A phenylalanine near the tail of Cro, a DNA-binding transcriptional regulator, is a striking feature of this site, where a helix gives way to a loop containing a glutamate, prolines and a leucine. The binder is an antibody Fv. All structures and binding outcomes here come from computation, and none has been measured.

Target sequence: MSQTSTFQSLVGYFGTQIKTAELLKVDQATVSGWVRGKHGMSPAVALRAQKLTGGAFTAAQLCPSVFTEPPLDEVASQ

Starting design: VH: EVHLVESGGALVKPGGSLKLSCAASGFTFSRHSMSWVRQTPDKRLEWVATIYWYNGDTYYPDSVKGQFTISRDNAKNTLYLQMSSLKSEDTAMYYCSIFRNSPKSYWGQGTSVTVSS VL: DVLMTQTPLSLPVSLGDQASISCKSSQSLLYPNNNENLEWYLQKPGQSPKLLVYKVSNRASGVPDRFSGSGSGTDFTLKISRVEAEDLGTYYCFQKLGFNSAFGGGTKLEIK

Numbering is sequential along each chain. Antibody residues are marked VH or VL, and unmarked residues belong to Cro. Each variant is built on, and compared with, the best design so far.

## Variant 1

What does VH S105N + VL F99N do in the CDR3 loops?

Result: Predicted affinity decreases sharply. VL Phe99 rests on Gln50 and Gly55 and forms a backbone hydrogen bond with Gly54, whereas asparagine only grazes them. VH 105 makes no lasting contact either way, so the missing ring is the likelier cause.

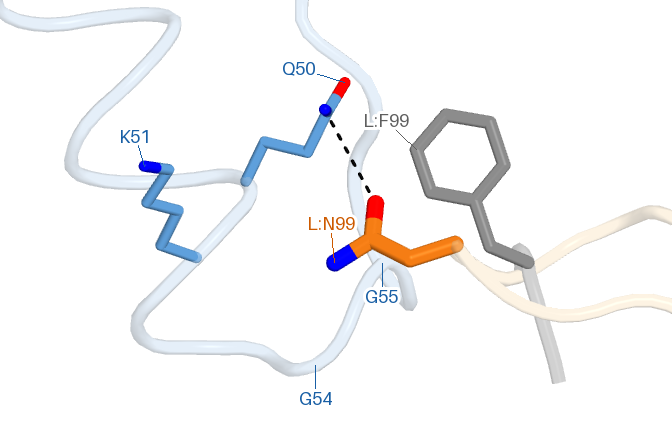
VL F99N beside Gln50, Gly54 and Gly55, with the old side chain gray, the new one orange and the target blue. Here and below, any dashes link polar atoms that lie close in one sampled model; a bond that most other predictions lack is treated as absent in the text.

## Variant 2

How does VH Y59Q + VH S102V + VL G98L fare?

Result: Predicted affinity decreases steeply, and no reliable pose emerges. VH Tyr59 in CDR-H2 normally lies against Gly54, while VL Gly98 skims Gly54 through Ala56. Removing the ring or crowding that loop with leucine could be responsible.

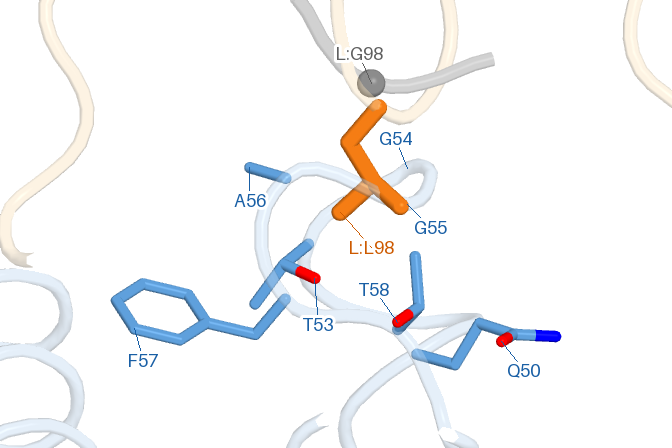
VL G98L overlaid on the earlier pose, near Gly54, Gly55 and Ala56.

## Variant 3

What follows from VH S33T + VH T58R, in CDR-H1 and CDR-H2?

Result: Predicted affinity increases, and both swaps are kept. VH 33 goes from brushing Glu69 to hydrogen bonding with it, although VH His32 loses its own bond there. VH Arg58 retains the bond to Lys51. These bonds at the swapped positions use the antibody's backbone, so neither new side chain clearly explains the gain.

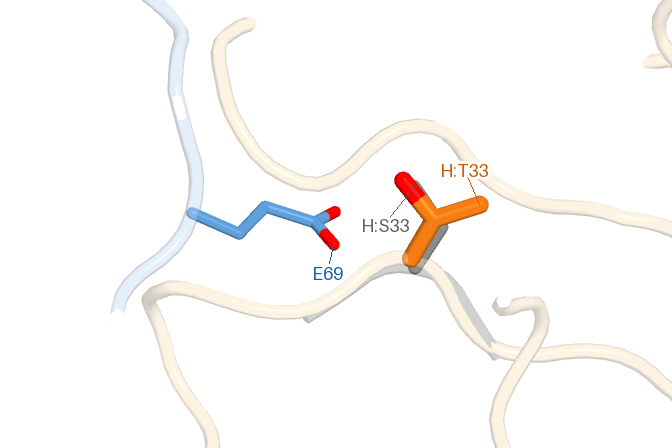
VH S33T next to Glu69.

## Variant 4

What about VH T33S + VH Y52F + VL N33H?

Result: Predicted affinity increases again, making this the best design so far. The pose shifts, and the restored VH Ser33 adds a side-chain hydrogen bond to Glu69. VH Phe52 covers Leu47 and Gln50 as tyrosine did, while VL 33 trades Ala56 and Phe57 for a hydrogen bond to Gln61. VH Trp53 now bonds to the Phe67 backbone and VH Tyr59 to Gln50. No single swap can be credited.

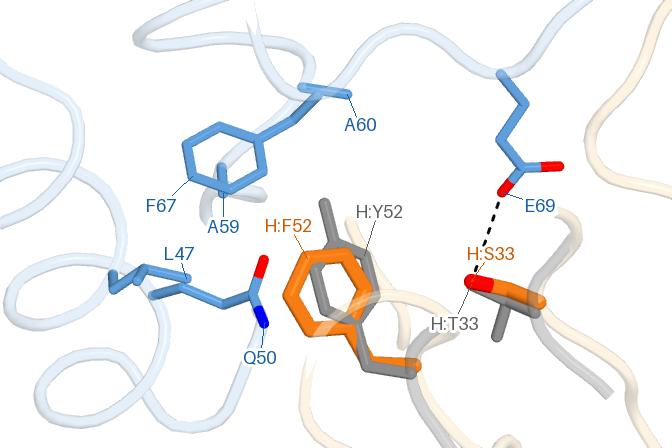
VH Y52F + VH T33S among Leu47, Gln50, Phe67 and Glu69.

## Variant 5

Where does VH F52Y + VL H33N + VL L97V lead?

Result: Predicted affinity decreases. VH Tyr52 loses Leu47, VL Asn33 leaves Gln61 for Met1, Thr6 and Phe57, and VH Ser33 stops bonding to Glu69. VL 97 is peripheral before and after, which points to the reversions.

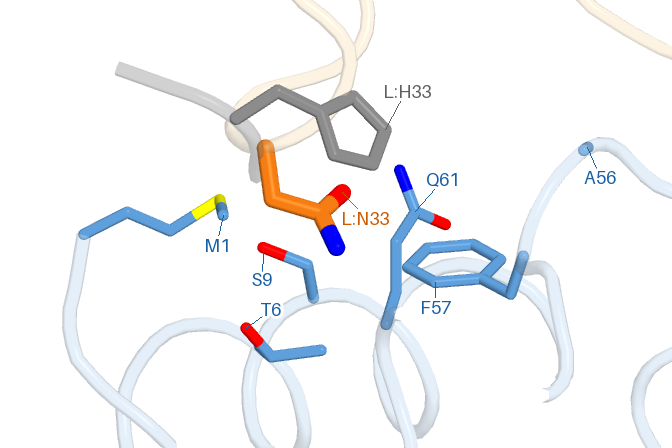
VL H33N with Met1, Thr6, Phe57 and Gln61.

## Variant 6

What is the effect of VH N55G + VH Y59M in CDR-H2?

Result: There is a large decrease in predicted affinity, with no dependable pose. Methionine lacks both the hydroxyl that VH Tyr59 offers Gln50 and the flat face it lays on Gly54 and Gly55. VH Asn55 only skims Leu47, though glycine might loosen its loop.

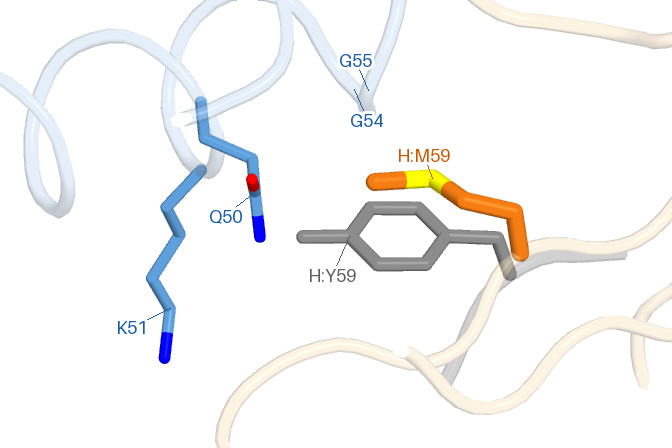
VH Y59M overlaid on the earlier pose, near Gln50, Gly54 and Gly55.

## Variant 7

How does VH F52Y + VL H33N + VL N100K compare?

Result: Predicted affinity decreases markedly. As in variant 5, VH 52 gives up Leu47 and VL 33 gives up Gln61. VL 100 loses only a glancing contact with Gly54. VH Tyr59 no longer bonds to Gln50, but why this decrease is larger remains unclear.

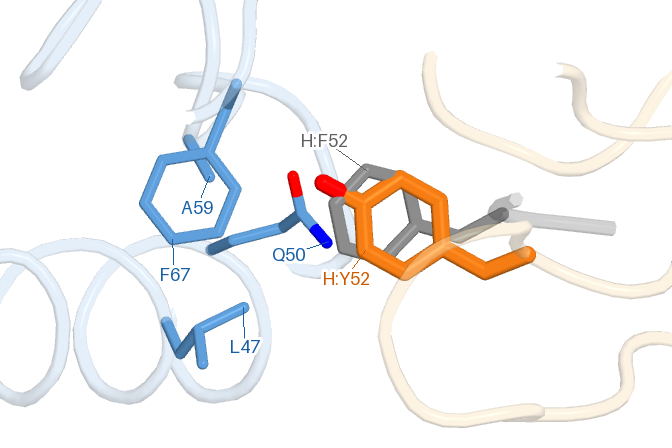
VH F52Y beside Leu47, Gln50 and Phe67.

## Variant 8

What happens with VH W53I + VH Y59W?

Result: Predicted affinity decreases greatly, and the pose becomes uncertain. VH Trp53 sits against Phe67 and Glu69 and donates a hydrogen bond to the Phe67 backbone, which isoleucine's side chain cannot do. Tryptophan at VH 59 stays aromatic but may be too bulky over the glycines.

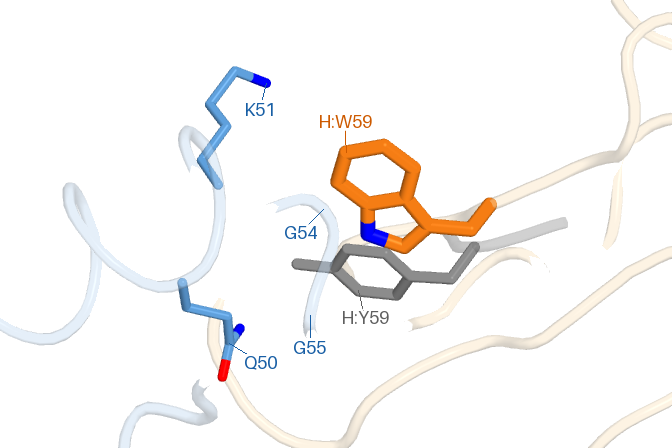
VH Y59W near Gln50, Gly54 and Gly55.

## Variant 9

What do the histidines of VH W53H + VH R100H bring?

Result: They bring a steep decrease in predicted affinity and no credible pose. VH Arg100 only brushes Thr58 and Glu69, so suspicion falls on VH 53. Histidine can donate a hydrogen bond, but probably lacks tryptophan's reach and surface.

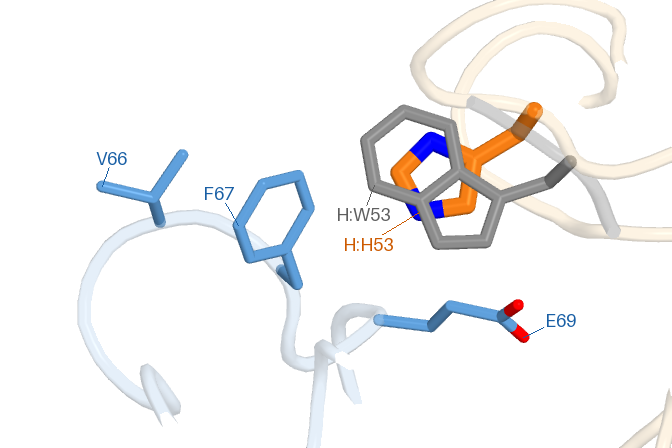
VH W53H near Val66, Phe67 and Glu69.

## Variant 10

How does VH Y54W + VH Y59M + VH K104I turn out?

Result: Predicted affinity decreases heavily, without a trustworthy pose. The swaps enlarge the ring against Leu47 and Phe67, remove the tyrosine at Gln50, and eliminate the salt bridge from VH Lys104 to Asp73. Their effects cannot be separated.

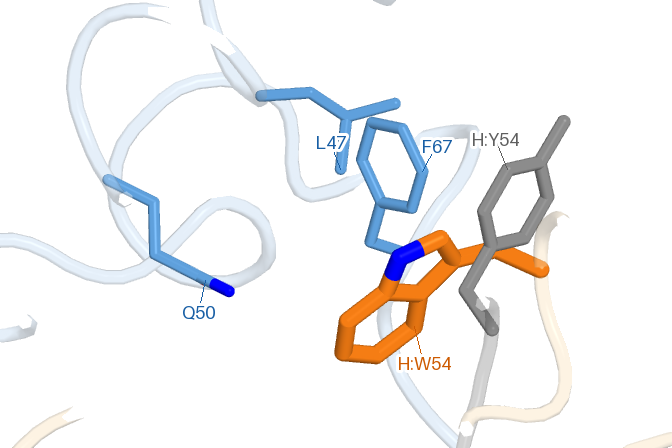
VH Y54W near Leu47, Gln50 and Phe67.

## Variant 11

What comes of VH W53Y + VL Y31R?

Result: A large decrease in predicted affinity follows, and no pose is well supported. Tyrosine keeps a ring at VH 53 but lacks the indole NH that bonds to Phe67. Replacing VL Tyr31, which touches Ser9 from CDR-L1, may contribute.

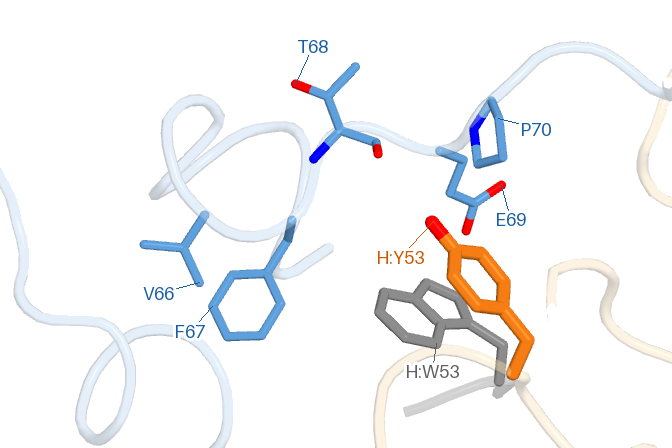
VH W53Y near Phe67, Thr68 and Glu69.

## Variant 12

What does VH I98L + VH R100L + VL N100K do in the CDR3 loops?

Result: Predicted affinity increases, and all three swaps carry forward. VH Leu98 meets Leu72 as isoleucine did, VH Leu100 has no lasting contact, and VL Lys100 merely grazes Gly54 and Ala56. The benefit may be indirect: VH Phe52 reaches Phe67, VH His32 bonds to the Pro70 backbone and VL Pro32 to Ser9. Meanwhile, VH Asn101 loses its bonds to the Pro70 and Leu72 backbone.

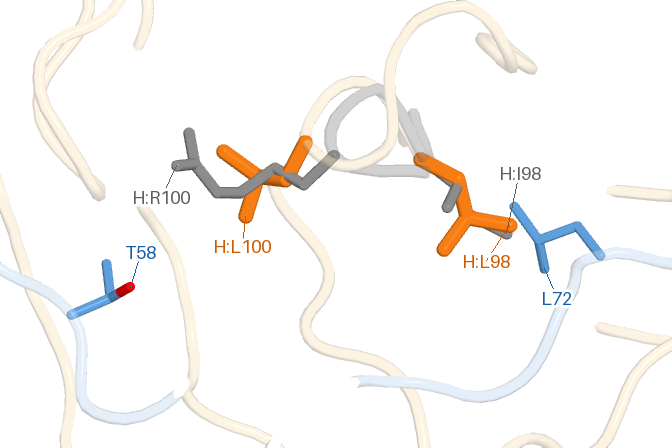
VH I98L + VH R100L with Thr58 and Leu72.

## Variant 13

What is the effect of VL P32M + VL N35T in CDR-L1?

Result: Predicted affinity is essentially unchanged, so neither swap is kept. Methionine gives up proline's packing on Tyr13 and Phe57 and its bond to Ser9, while VL 35 loses a faint touch on Met1. A new backbone bond between VL Gly98 and Ala56 may compensate.

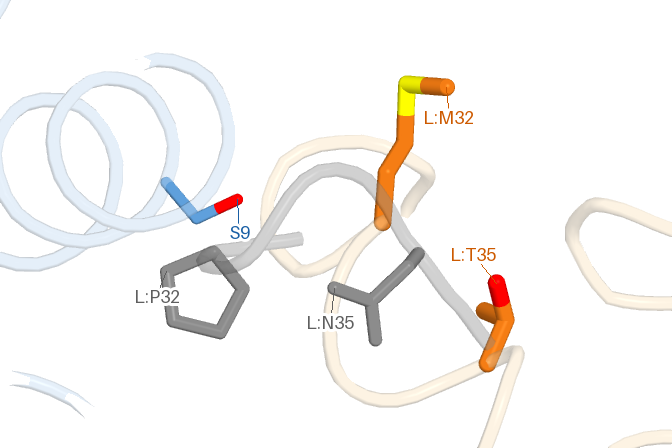
VL P32M + VL N35T near Ser9, with the earlier binder overlaid on the new pose.

## Variant 14

How does VH F27K + VH Y59R + VL Y54H fare?

Result: Predicted affinity decreases sharply, leaving no reliable pose. Flexible, charged side chains replace the rings of VH Phe27 on Leu72 and VH Tyr59 on Gln50 and the glycines, and probably cover these surfaces poorly. VL Tyr54, in the framework, has no regular contact to lose.

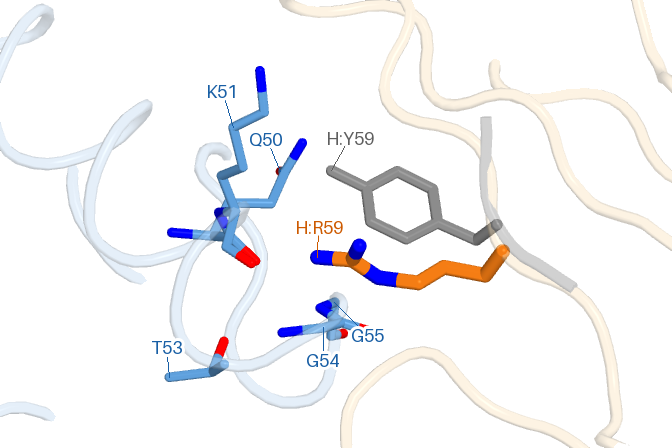
VH Y59R overlaid on the earlier pose, near Gln50, Gly54 and Gly55.

## Variant 15

What about VH W53I + VH N55Y + VL Y54L?

Result: Predicted affinity decreases by a wide margin, and the pose is unresolved. Isoleucine again removes the indole that engages Phe67 and Glu69. Tyrosine at VH 55 might also crowd Leu47.

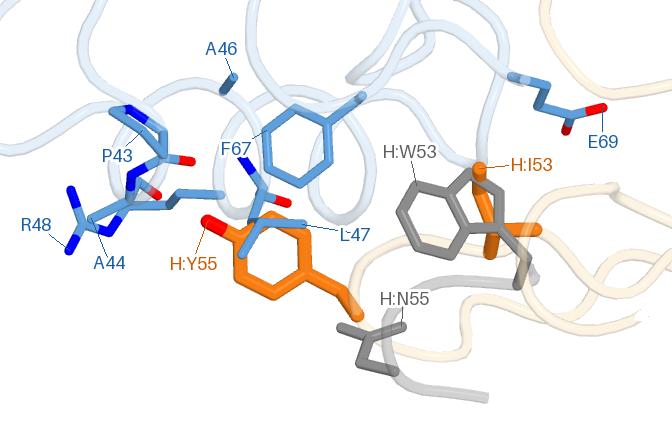
VH W53I + VH N55Y overlaid on the earlier pose, near Leu47, Phe67 and Glu69.

## Variant 16

Where does VH K104R + VL Y31Q + VL L97Q lead?

Result: Predicted affinity holds about level, and the best design so far stands. VH Arg104 leans more fully on Leu72, while VL 31 loses Tyr13 and VL 97 loosens from Ala56. Neighbouring CDR-L1 residues find Ser5, Thr6 and Gln61, suggesting an adaptable edge.

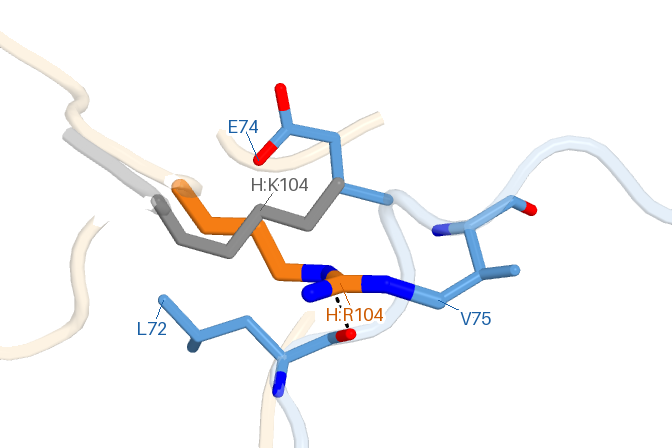
VH K104R beside Leu72, Glu74 and Val75.

## Variant 17

What happens with VH F52I + VL N35W?

Result: Predicted affinity decreases strongly. VH Phe52 spans Leu47, Gln50, Ala59 and Phe67, but isoleucine holds none of them steadily. VH Tyr54 picks up Gln50 and Ala59, yet VH Trp53 and VH Tyr59 lose their hydrogen bonds. VL Trp35 only brushes Met1 and Gln61, so the lost phenyl ring probably matters most.

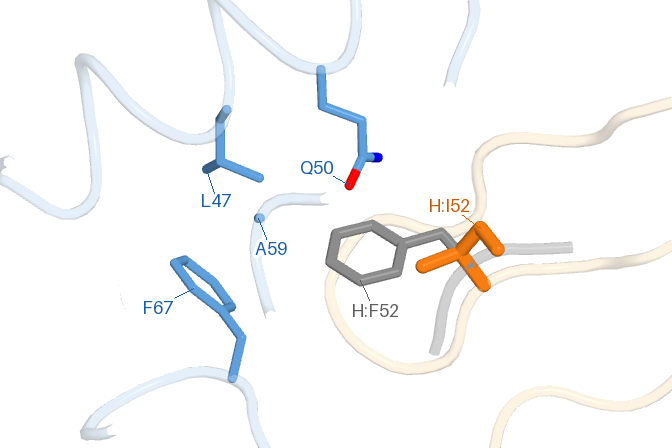
VH F52I among Leu47, Gln50, Ala59 and Phe67.

## What Cro wants from a binder

Variant 12 is the best overall, with a large increase in predicted affinity over the start and a confidently modelled interface. It carries VH Y52F + VH T58R + VH I98L + VH R100L + VL N33H + VL N100K.

Final design: VH: EVHLVESGGALVKPGGSLKLSCAASGFTFSRHSMSWVRQTPDKRLEWVATIFWYNGDRYYPDSVKGQFTISRDNAKNTLYLQMSSLKSEDTAMYYCSLFLNSPKSYWGQGTSVTVSS VL: DVLMTQTPLSLPVSLGDQASISCKSSQSLLYPHNNENLEWYLQKPGQSPKLLVYKVSNRASGVPDRFSGSGSGTDFTLKISRVEAEDLGTYYCFQKLGFKSAFGGGTKLEIK

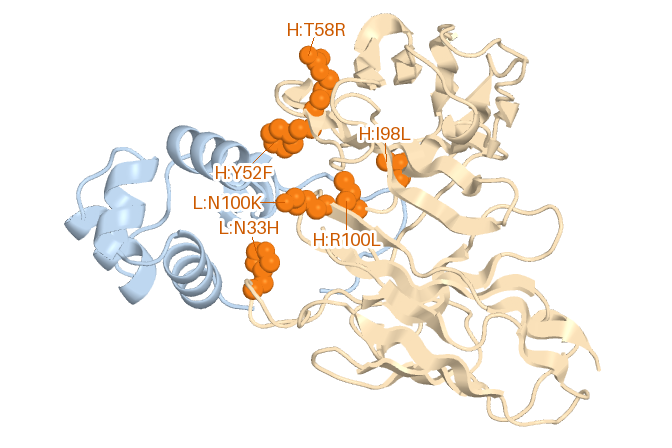
The final complex, with Cro pale blue, the antibody pale orange and side chains that differ from the start as orange spheres.

The predictions favor an aromatic core. VH Phe52 and VH Tyr54 cover Leu47 and Phe67, and VH Trp53 pairs packing with a bond to the Phe67 backbone. VH Tyr59 and VL Phe99 lay flat rings over Gln50 and the glycine loop, where absent side chains presumably let them approach closely.

Around this core, the favored design offers Glu69 neutral hydrogen-bond donors: VH His32, VH Ser33 and VH Asn101. It surrounds Leu72 with the hydrophobic surfaces of VH Phe27, VH Leu98 and VH Tyr106. VL His33 accompanies VH Phe52 in the better designs, though their contributions are never separated, while VL 31, 32 and 97 appear tolerant.

The predictions argue against replacing VH Trp53 or VH Tyr59, even with another aromatic, or removing the ring at VH 52 or VL 99. Every such variant shows a large decrease in predicted affinity, although each also carries other swaps.